A minibinder against imidazole glycerol phosphate synthase subunit HisH

The target is imidazole glycerol phosphate synthase subunit HisH: MAIIIVDYGAGNIRNVMKAIEYTGLDAKVSQDPADIASADGLVVPGVGAFASAMDKLRERSLVEPIKEFSNSGKPLLGVCLGMQLLFDSSTEFGETTGLGLIPGQVVELPKQENYKVPQMGWNQNKVSQINQITRTMNDKYTYFVHSYYAVTDSKYIAATVNYGQVDVPSVVVNKNVIGAQFHPEKSGQDGLEIWQNFKEMVENA

The starting minibinder is: QPPRLTAETLRDLLERARNPGARREVAQELFALLRAAGVNADFAPFFDWEEDFRELIQYMEFLARRMEEAEQ

Computed backbone of the complex, before any changes:
Amino acid sequence: MAIIIVDYGAGNIRNVMKAIEYTGLDAKVSQDPADIASADGLVVPGVGAFASAMDKLRERSLVEPIKEFSNSGKPLLGVCLGMQLLFDSSTEFGETTGLGLIPGQVVELPKQENYKVPQMGWNQNKVSQINQITRTMNDKYTYFVHSYYAVTDSKYIAATVNYGQVDVPSVVVNKNVIGAQFHPEKSGQDGLEIWQNFKEMVENA
Amino acid sequence: QPPRLTAETLRDLLERARNPGARREVAQELFALLRAAGVNADFAPFFDWEEDFRELIQYMEFLARRMEEAEQ
């Protein structure tokens, strides 16, 4: 069983390495399309700017291998920026096309009194759809650090956190494609259960 | 009365965090304050005392500023 963590040159390789060490996830960091094609599960990580990440994926010819993997029905997990890349587009610097694996658009969090941008800290998840990923996370706190959030149809939203007047999708799902806005690897034991749930999803696929 | 999560307690933790030898104690106290405030936050067991602690400092600064602004 091979889980591939896509290395496209964006940050958070540290988050990936920590997940490997702790959860016993049998995973390999790779930028090779052949590794992606043969994977049993795929993790798309990332921090930073949406447009820069998409440019790096294109420069490394990784967009189509990721899309082909998603069409295989095998589990795919996008984490933090990697979740945002799953959507059709982002409003960052005009409009940047994403991977288009989940319908929706990524937009900046609104300025609100007492709710600064970025959202930074632990926030409480409310599960709206129970599935293999979300079965352990209702009312649990996970760690967020992001300035943009997904706007999508409620049928793709499996969990949310409240941030002032905005309910931020914290977990999104479209069939085998899953996204988590938070950092499971920084969210204590409850967050690390998300990595375990993903591992089990890959094992049972 | 147990200490409360306030801008003052966060600033005290930030000052103590300048000493690398105090980092573990500072982090443990922060998470105890968060839990006492109803925020059920916790460390990952593989917490990196350089990189992850640096991010924790940023979080405490962010939270303290947010609390100070709310008190205006």
């Amino acid at each position: 069983m091979a889980i591939i963590i896509v290395d496209y040159g964006a940050g958070n390789i540290r988050n990936v390495m920590k997940a490997i060490e702790y959860t016993g996830l049998d995973a390999k960091v790779s930028q090779d399309p052949a590794d992606i094609a043969s994977a049993d599960g795929l993790v798309v990580p990332g921090v930073g700017a949406f447009a820069s990440a998409m440019d790096k994926l294109r420069e490394r010819s990784l967009v189509e291998p990721i899309k082909e993997f998603s069409n295989s029905g095998k589990p795919l997990l996008g984490v933090c920026l990697g979740m945002q890349l799953l959507f059709d587009s982002s409003t960052e610097f005009g409009e940047t096309t994403g991977l288009g694996l989940i319908p929706g658009q990524v937009v900046e969090l609104p300025k609100q009194e007492n709710y600064k941008v970025p959202q930074m800290g632990w926030n409480q998840n409310k599960v709206s759809q129970i599935n293999q990923i979300t079965r352990t996370m209702n009312d649990k706190y996970t760690y967020f650090v992001h300035s943009y959030y997904a706007v999508t149809d409620s049928k793709y939203i499996a969990a949310t956190v409240n941030y002032g007047q905005v309910d931020v999708p914290s977990v999104v799902v479209n069939k085998n494609v899953i996204g988590a806005q938070f950092h499971p690897e920084k969210s204590g034991q409850d967050g690390l259960e998300i990595w375990q749930n993903f591992k089990e999803m890959v094992e049972n696929a | 009365q147990p200490p409360r999560l306030t801008a003052e307690t966060l600033r005290d933790l930030l000052e103590r965090a300048r000493n690398p030898g105090a980092r573990r104690e500072v982090a443990q106290e922060l998470f105890a304050l968060l839990r006492a405030a109803g925020v059920n936050a916790d460390f990952a067991p593989f917490f990196d005392w350089e990189e992850d602690f640096r991010e924790l400092i940023q979080y405490m600064e962010f939270l303290a500023r947010r609390m100070e602004e709310a008190e205006q």

All structures here are computed, and each effect comes from comparing predicted interfaces, with nothing measured.

Trial 1 makes the swaps N40V, A41Y and Y59A in the binder. Their predicted effect is to reduce binding sharply relative to the reference, the best design so far. In the reference, loop residues N40 and A41 rest on target Y141 and W122 respectively, while Y59 of helix 3 covers target M120, G121 and W122. The variant cannot be placed reliably. Alanine may strip away a broad aromatic contact, and tyrosine may crowd position 41.

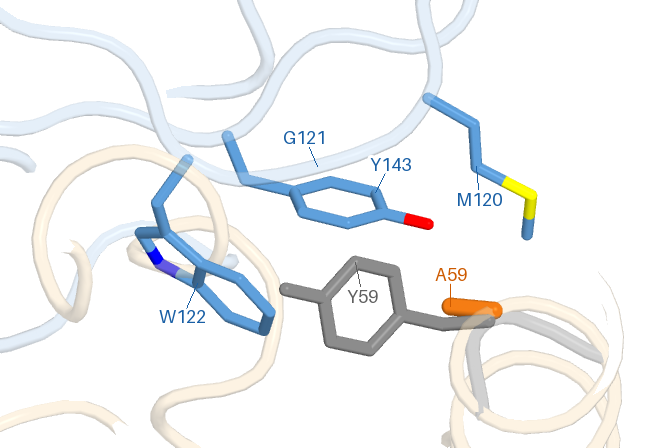
Y59A laid onto the reference pose, with the old side chain gray, the new one orange, and target M120, G121, W122 and Y143 blue. Only one of the repeated predictions is pictured each time, with dashes for its possible hydrogen bonds; only those that persist from model to model count as bonds in the text.

Trial 2 combines L10A, D42S and F62Y, which greatly reduce predicted affinity. Position 10, in helix 1, has no lasting target contact. In the loop, S42 gains a backbone hydrogen bond with target G188, which D42 only grazed. In helix 3, Y62 keeps target K116 and bonds to the backbone of target N114, but leaves M120. Binder F43 gains target W122, while binder F46 loses target L192. The lost nonpolar packing may outweigh the gains.

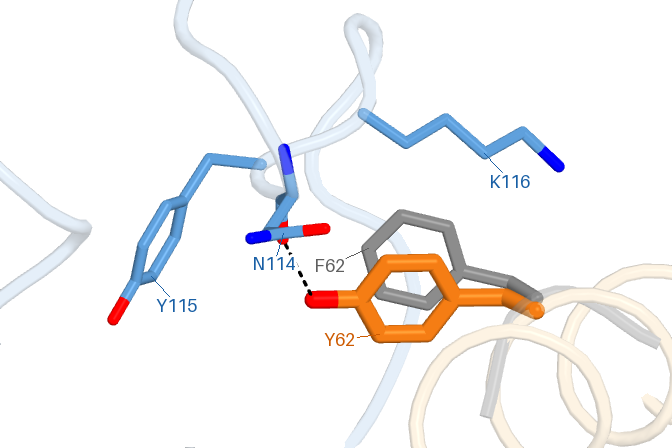
F62Y near target N114, Y115 and K116, with the old binder laid onto the new pose.

Trial 3, with A44P, F46P and I57V, gives a large predicted affinity loss. No dependable pose emerges. In the reference, A44 only skims the target and I57 makes no regular contact, whereas loop residue F46 lies against target K18, Y22, E185 and L192. Losing that ring is the likeliest cause, though it is not isolated.

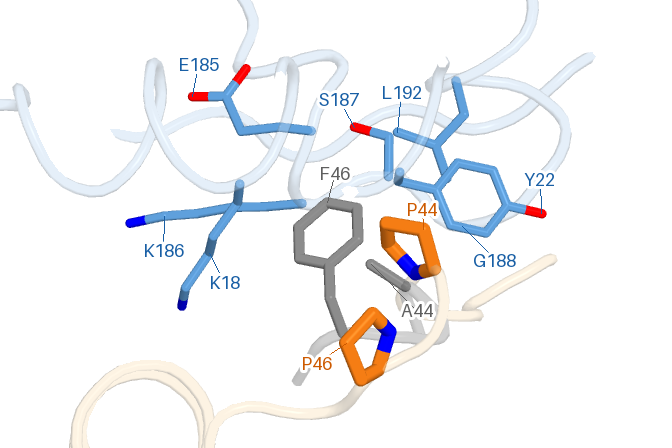
F46P and A44P on the reference pose, near target K18, Y22, E185 and L192.

Trial 4 brings F31R, G38L and E55F, and the variant's computed affinity is far lower than the reference's. Its placement is uncertain. Originally, F31 of helix 2 leans on target W122, and the G38 backbone bonds to target Y141. E55 of helix 3 forms a hydrogen bond with target Y143 and a salt bridge with target K186. Phenylalanine can supply neither bond, although the other swaps may also hurt.

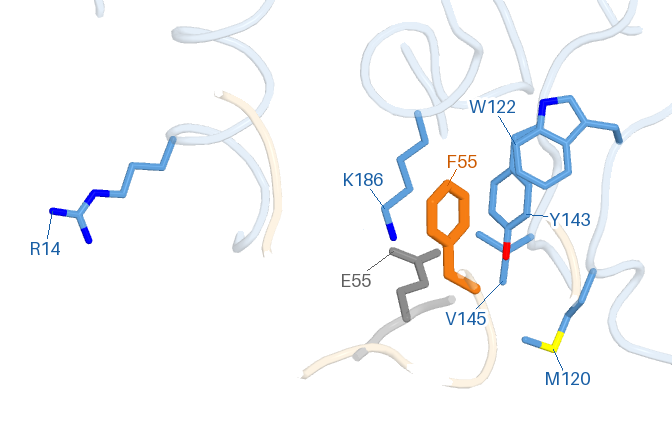
E55F among target R14, M120, W122, Y143, V145 and K186.

Trial 5 introduces V39I and P45V, which would seem to leave predicted affinity much lower. In the reference loop, V39 meets target Y141 and P45 meets target Y22; the variant has no trustworthy pose. Both swaps preserve nonpolar character, so exact shape, or the backbone restraint of proline, probably matters here.

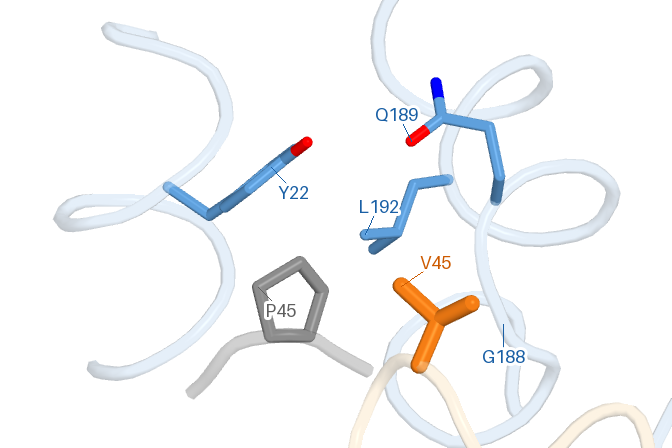
P45V on the reference pose, near target Y22, G188, Q189 and L192.

Trial 6 tries F46Q, E51S and Y59K, whose modelled effect is to weaken binding severely. E51 has no persistent target partner, but F46 and Y59 cover the patches around target Y22 and W122. The variant's contacts cannot be read with confidence. Flexible polar side chains are presumably poor substitutes for these flat rings.

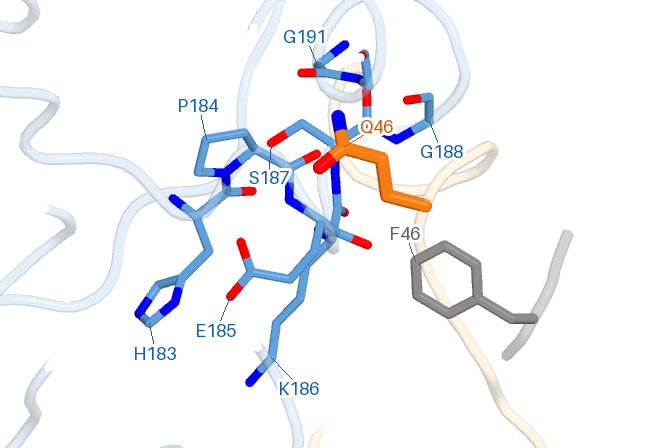
F46Q on the reference pose, near target E185, K186, G188 and L192.

In trial 7, F31L, F43L and E55R markedly reduce expected affinity. No convincing complex is found. Leucine shrinks the side chain facing target W122 from position 31, while loop residue F43 had only brushed target G188. Arginine at 55 reverses the charge facing target K186, plausibly turning attraction into repulsion.

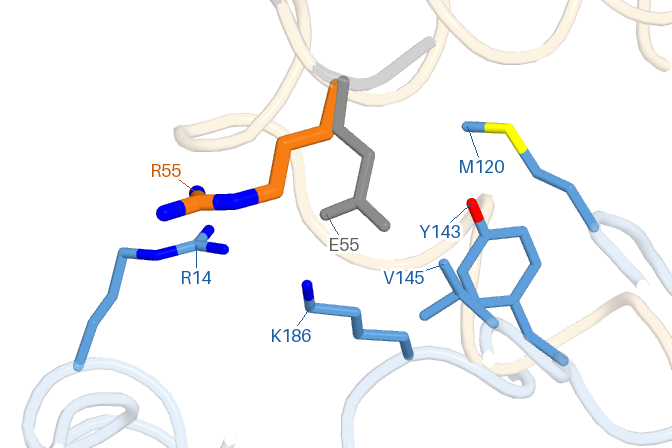
E55R on the reference pose, near target R14, Y143 and K186.

Trial 8, with Q28D, P45I and Q58K, yields a steep loss in predicted affinity. The pose is unresolved. In the reference, Q28 of helix 2 has no stable target contact, and Q58 of helix 3 just reaches target M120. Suspicion therefore falls on replacing P45 beside target Y22, as in trial 5.

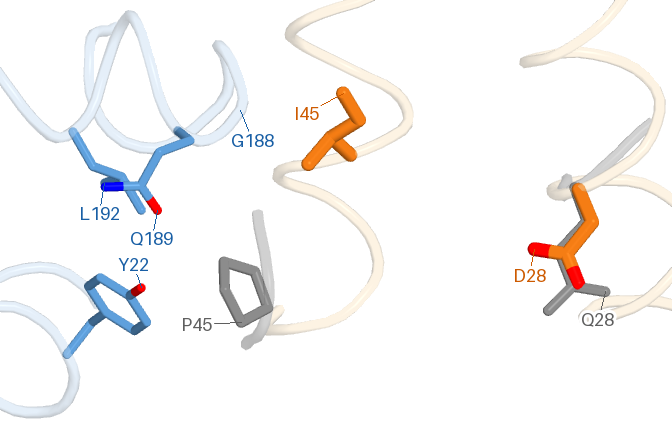
P45I and Q28D on the reference pose, with target Y22, G188, Q189 and L192.

Trial 9 makes V39L, E55S and L56K, and modelled affinity appears far lower. The variant lacks a credible pose. Serine is uncharged and probably too short to replace E55 at target Y143 and K186. The other swaps reshape the side chain against target Y141 and put a charge where L56 grazed target W122, so blame may be shared.

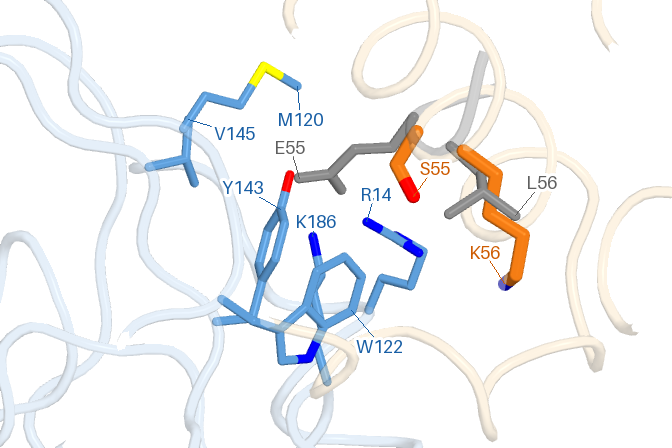
E55S and L56K on the reference pose, near target W122, Y143 and K186.

Trial 10 pairs Q58R with F62Y, which would seem to leave predicted affinity higher. Position 58 touches target M120 lightly both before and after. Y62 retains the packing against target K116 and M120, and adds hydrogen bonds to target Y163 and the backbone of P118 and M120. Binder F46 loses target E185. The added hydroxyl plausibly anchors a ring that already fits, but R58 may contribute. The same tyrosine sits differently in trial 2, so its value seems to depend on the accompanying swaps. This variant becomes the reference.

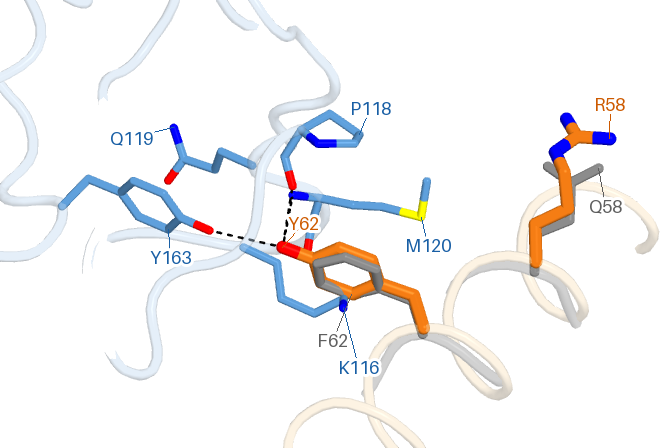
F62Y and Q58R with target K116, P118, Q119, M120 and Y163.

Trial 11 applies A41P, F43P and F46P, and their predicted effect is to cut binding drastically. In the reference, A41 contacts target W122, F43 skims target G188, and F46 rests on target K18, A19 and L192. The variant cannot be positioned reliably. The prolines remove aromatic rings and backbone amide hydrogens, and probably distort the loop.

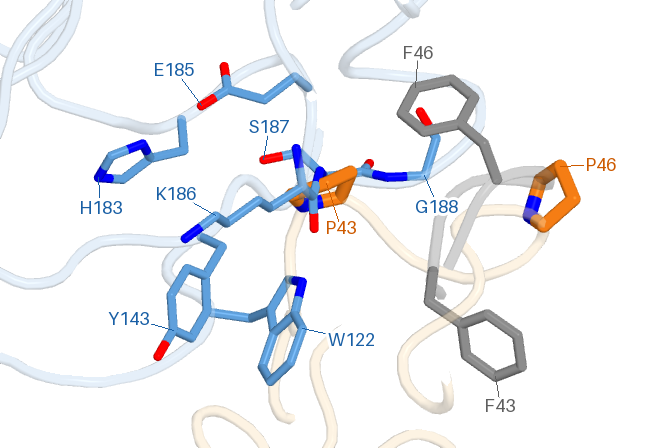
F46P and F43P on the reference pose, near target W122, E185, K186 and G188.

In trial 12, Q28D, A44P and R66F enhance predicted affinity. Position 28 still has no regular target partner. P44 settles against target K186, where alanine had only brushed target E185 and G188. In helix 3, F66 gives up arginine's hydrogen bond to the target N114 backbone and lies against N114 and K116. Proline may steady the loop, and phenylalanine may suit the hydrocarbon stem of K116 while removing a like charge. Neither swap is isolated. All three enter the reference, although A44P and Q28D each belonged to a losing combination earlier.

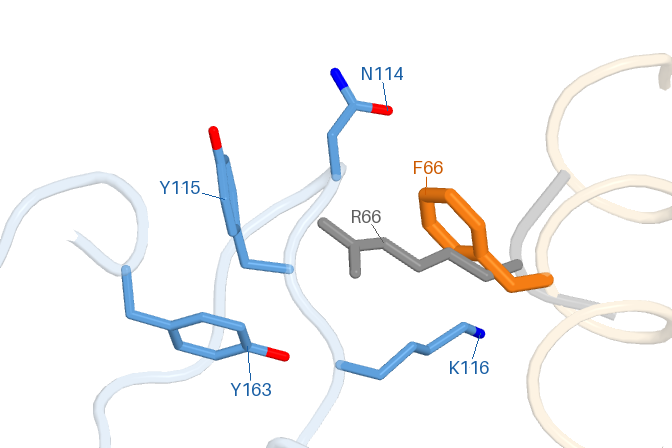
R66F with target N114, Y115, K116 and Y163.

Trial 13, with D42S, P45V and E55D, produces a large predicted affinity loss. Position 42 stays against target G188. V45 keeps target L192 and gains G188, but loses Y22. D55 preserves the salt bridge with target K186 yet loses both its packing and its hydrogen bond with target Y143, suggesting that glutamate's length matters as well as its charge.

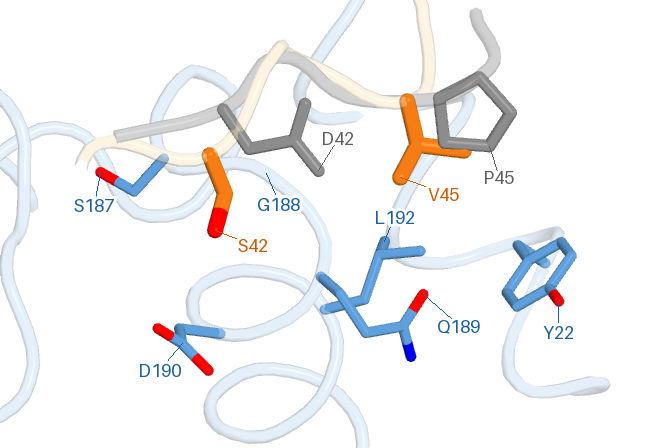
D42S and P45V with target Y22, G188 and L192.

Trial 14 pairs A27V with P45V, and computed affinity is seemingly far below the reference's. Position 27, in helix 2, makes no sustained target contact in either form. V45 again holds target L192 and loses Y22. This points toward a need for proline at 45, though V27 could also disturb the binder's own fold.

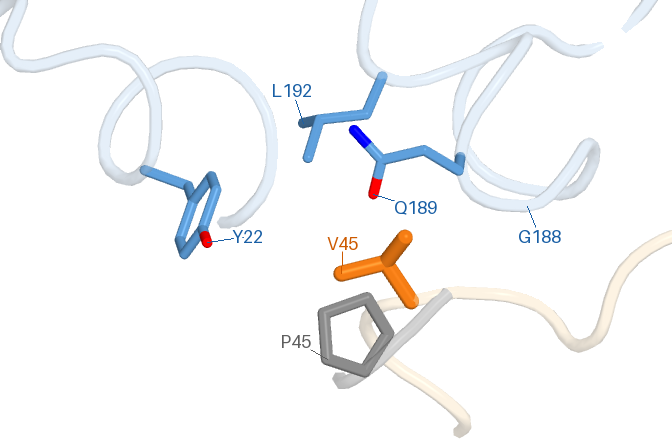
P45V with target Y22, G188, Q189 and L192.

Trial 15 introduces V39F and A41N, which appear to leave expected affinity much lower. The reference fits these small loop residues against target Y141 and W122 respectively, and the variant finds no secure pose. Larger side chains may prevent the loop from approaching those rings closely.

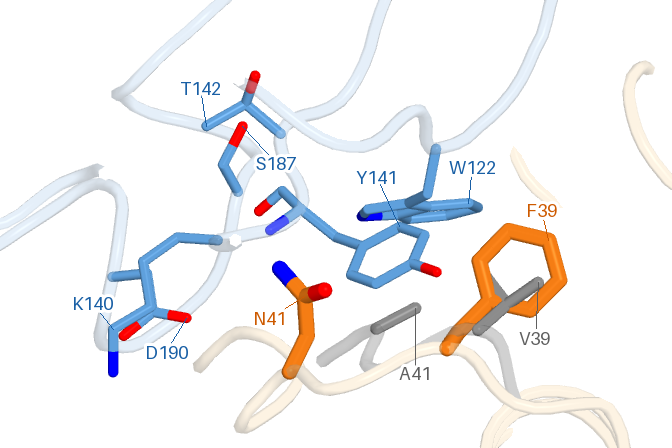
A41N and V39F on the reference pose, near target W122, K140 and Y141.

Trial 16 makes L34K and D42N, whose modelled effect is to reduce binding heavily. In the reference, L34 of helix 2 presses on target W122 and D42 on target G188. With no reliable pose for the variant, one reasonable guess is that lysine's charge is costly in the nonpolar cluster around the tryptophan.

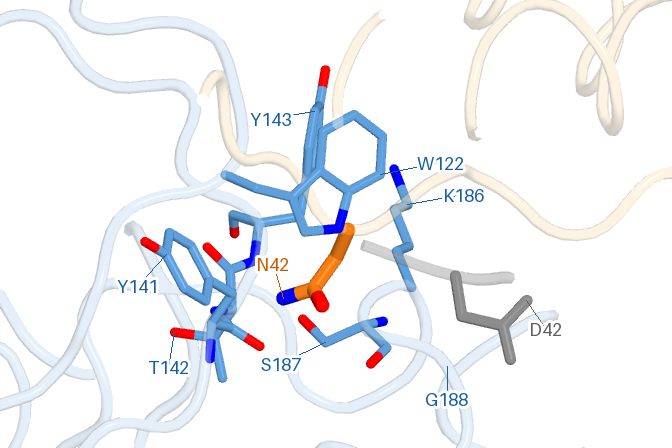
D42N on the reference pose, near target W122, K186, S187 and G188.

In trial 17, F43L and R58T are about neutral for predicted affinity. L43 grazes target G188 as phenylalanine did, and T58 sits more closely against target M120 than arginine, to no evident benefit. Both positions seem fairly tolerant, which suggests that F43L is not the main problem in trial 7. The reference is retained.

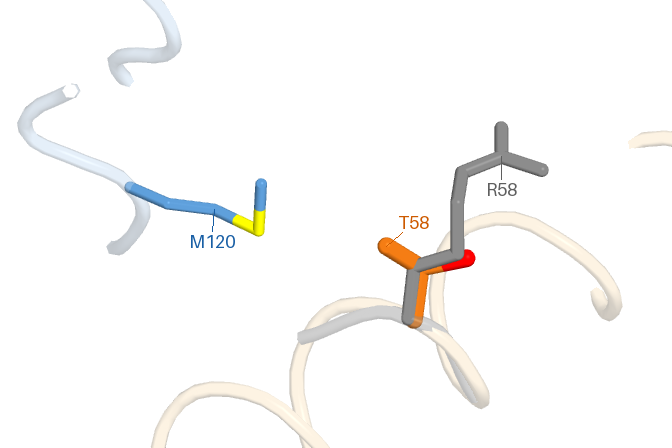
R58T beside target M120.

The best design is that of trial 12, carrying Q28D, A44P, Q58R, F62Y and R66F. Its interface is modelled with confidence, and it is predicted to bind far better than the start.

Its sequence is: QPPRLTAETLRDLLERARNPGARREVADELFALLRAAGVNADFPPFFDWEEDFRELIRYMEYLARFMEEAEQ

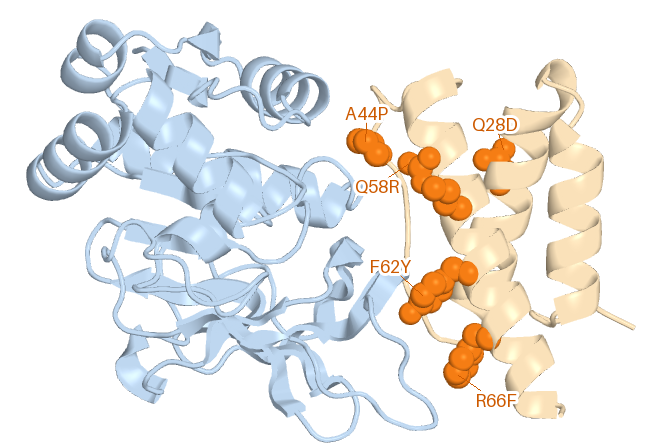
The final complex, with the target pale blue, the binder pale orange, and side chains that differ from the start as orange spheres.

The predictions favor a binder that surrounds target W122 with nonpolar and aromatic surface, supplied by F31, L34, a small A41 and Y59, while G38, V39 and N40 lie along target Y141. Further along the loop, they favor P45 and an aromatic F46 against target Y22 and L192, with P44 against target K186. Much of this rests on combined swaps, so individual contributions remain inferred.

On helix 3, the preferred residue at 55 is glutamate, long enough to reach both target Y143 and K186. The best design also has Y62 packed against target K116 and M120 and bonded to the P118 backbone, and F66 against target N114 and K116. Binder D48 and E69 form salt bridges with target R14 and K116 respectively, and binder D52 bonds to target N15, although no trial tests these.

The predictions argue against removing the rings at 46 and 59, replacing P45 with a branched side chain, or changing the length or charge of E55. Bulk at 39 and 41 and positive charge around target W122 also look best avoided, while the lightly engaged positions 43 and 58 appear to allow some variation.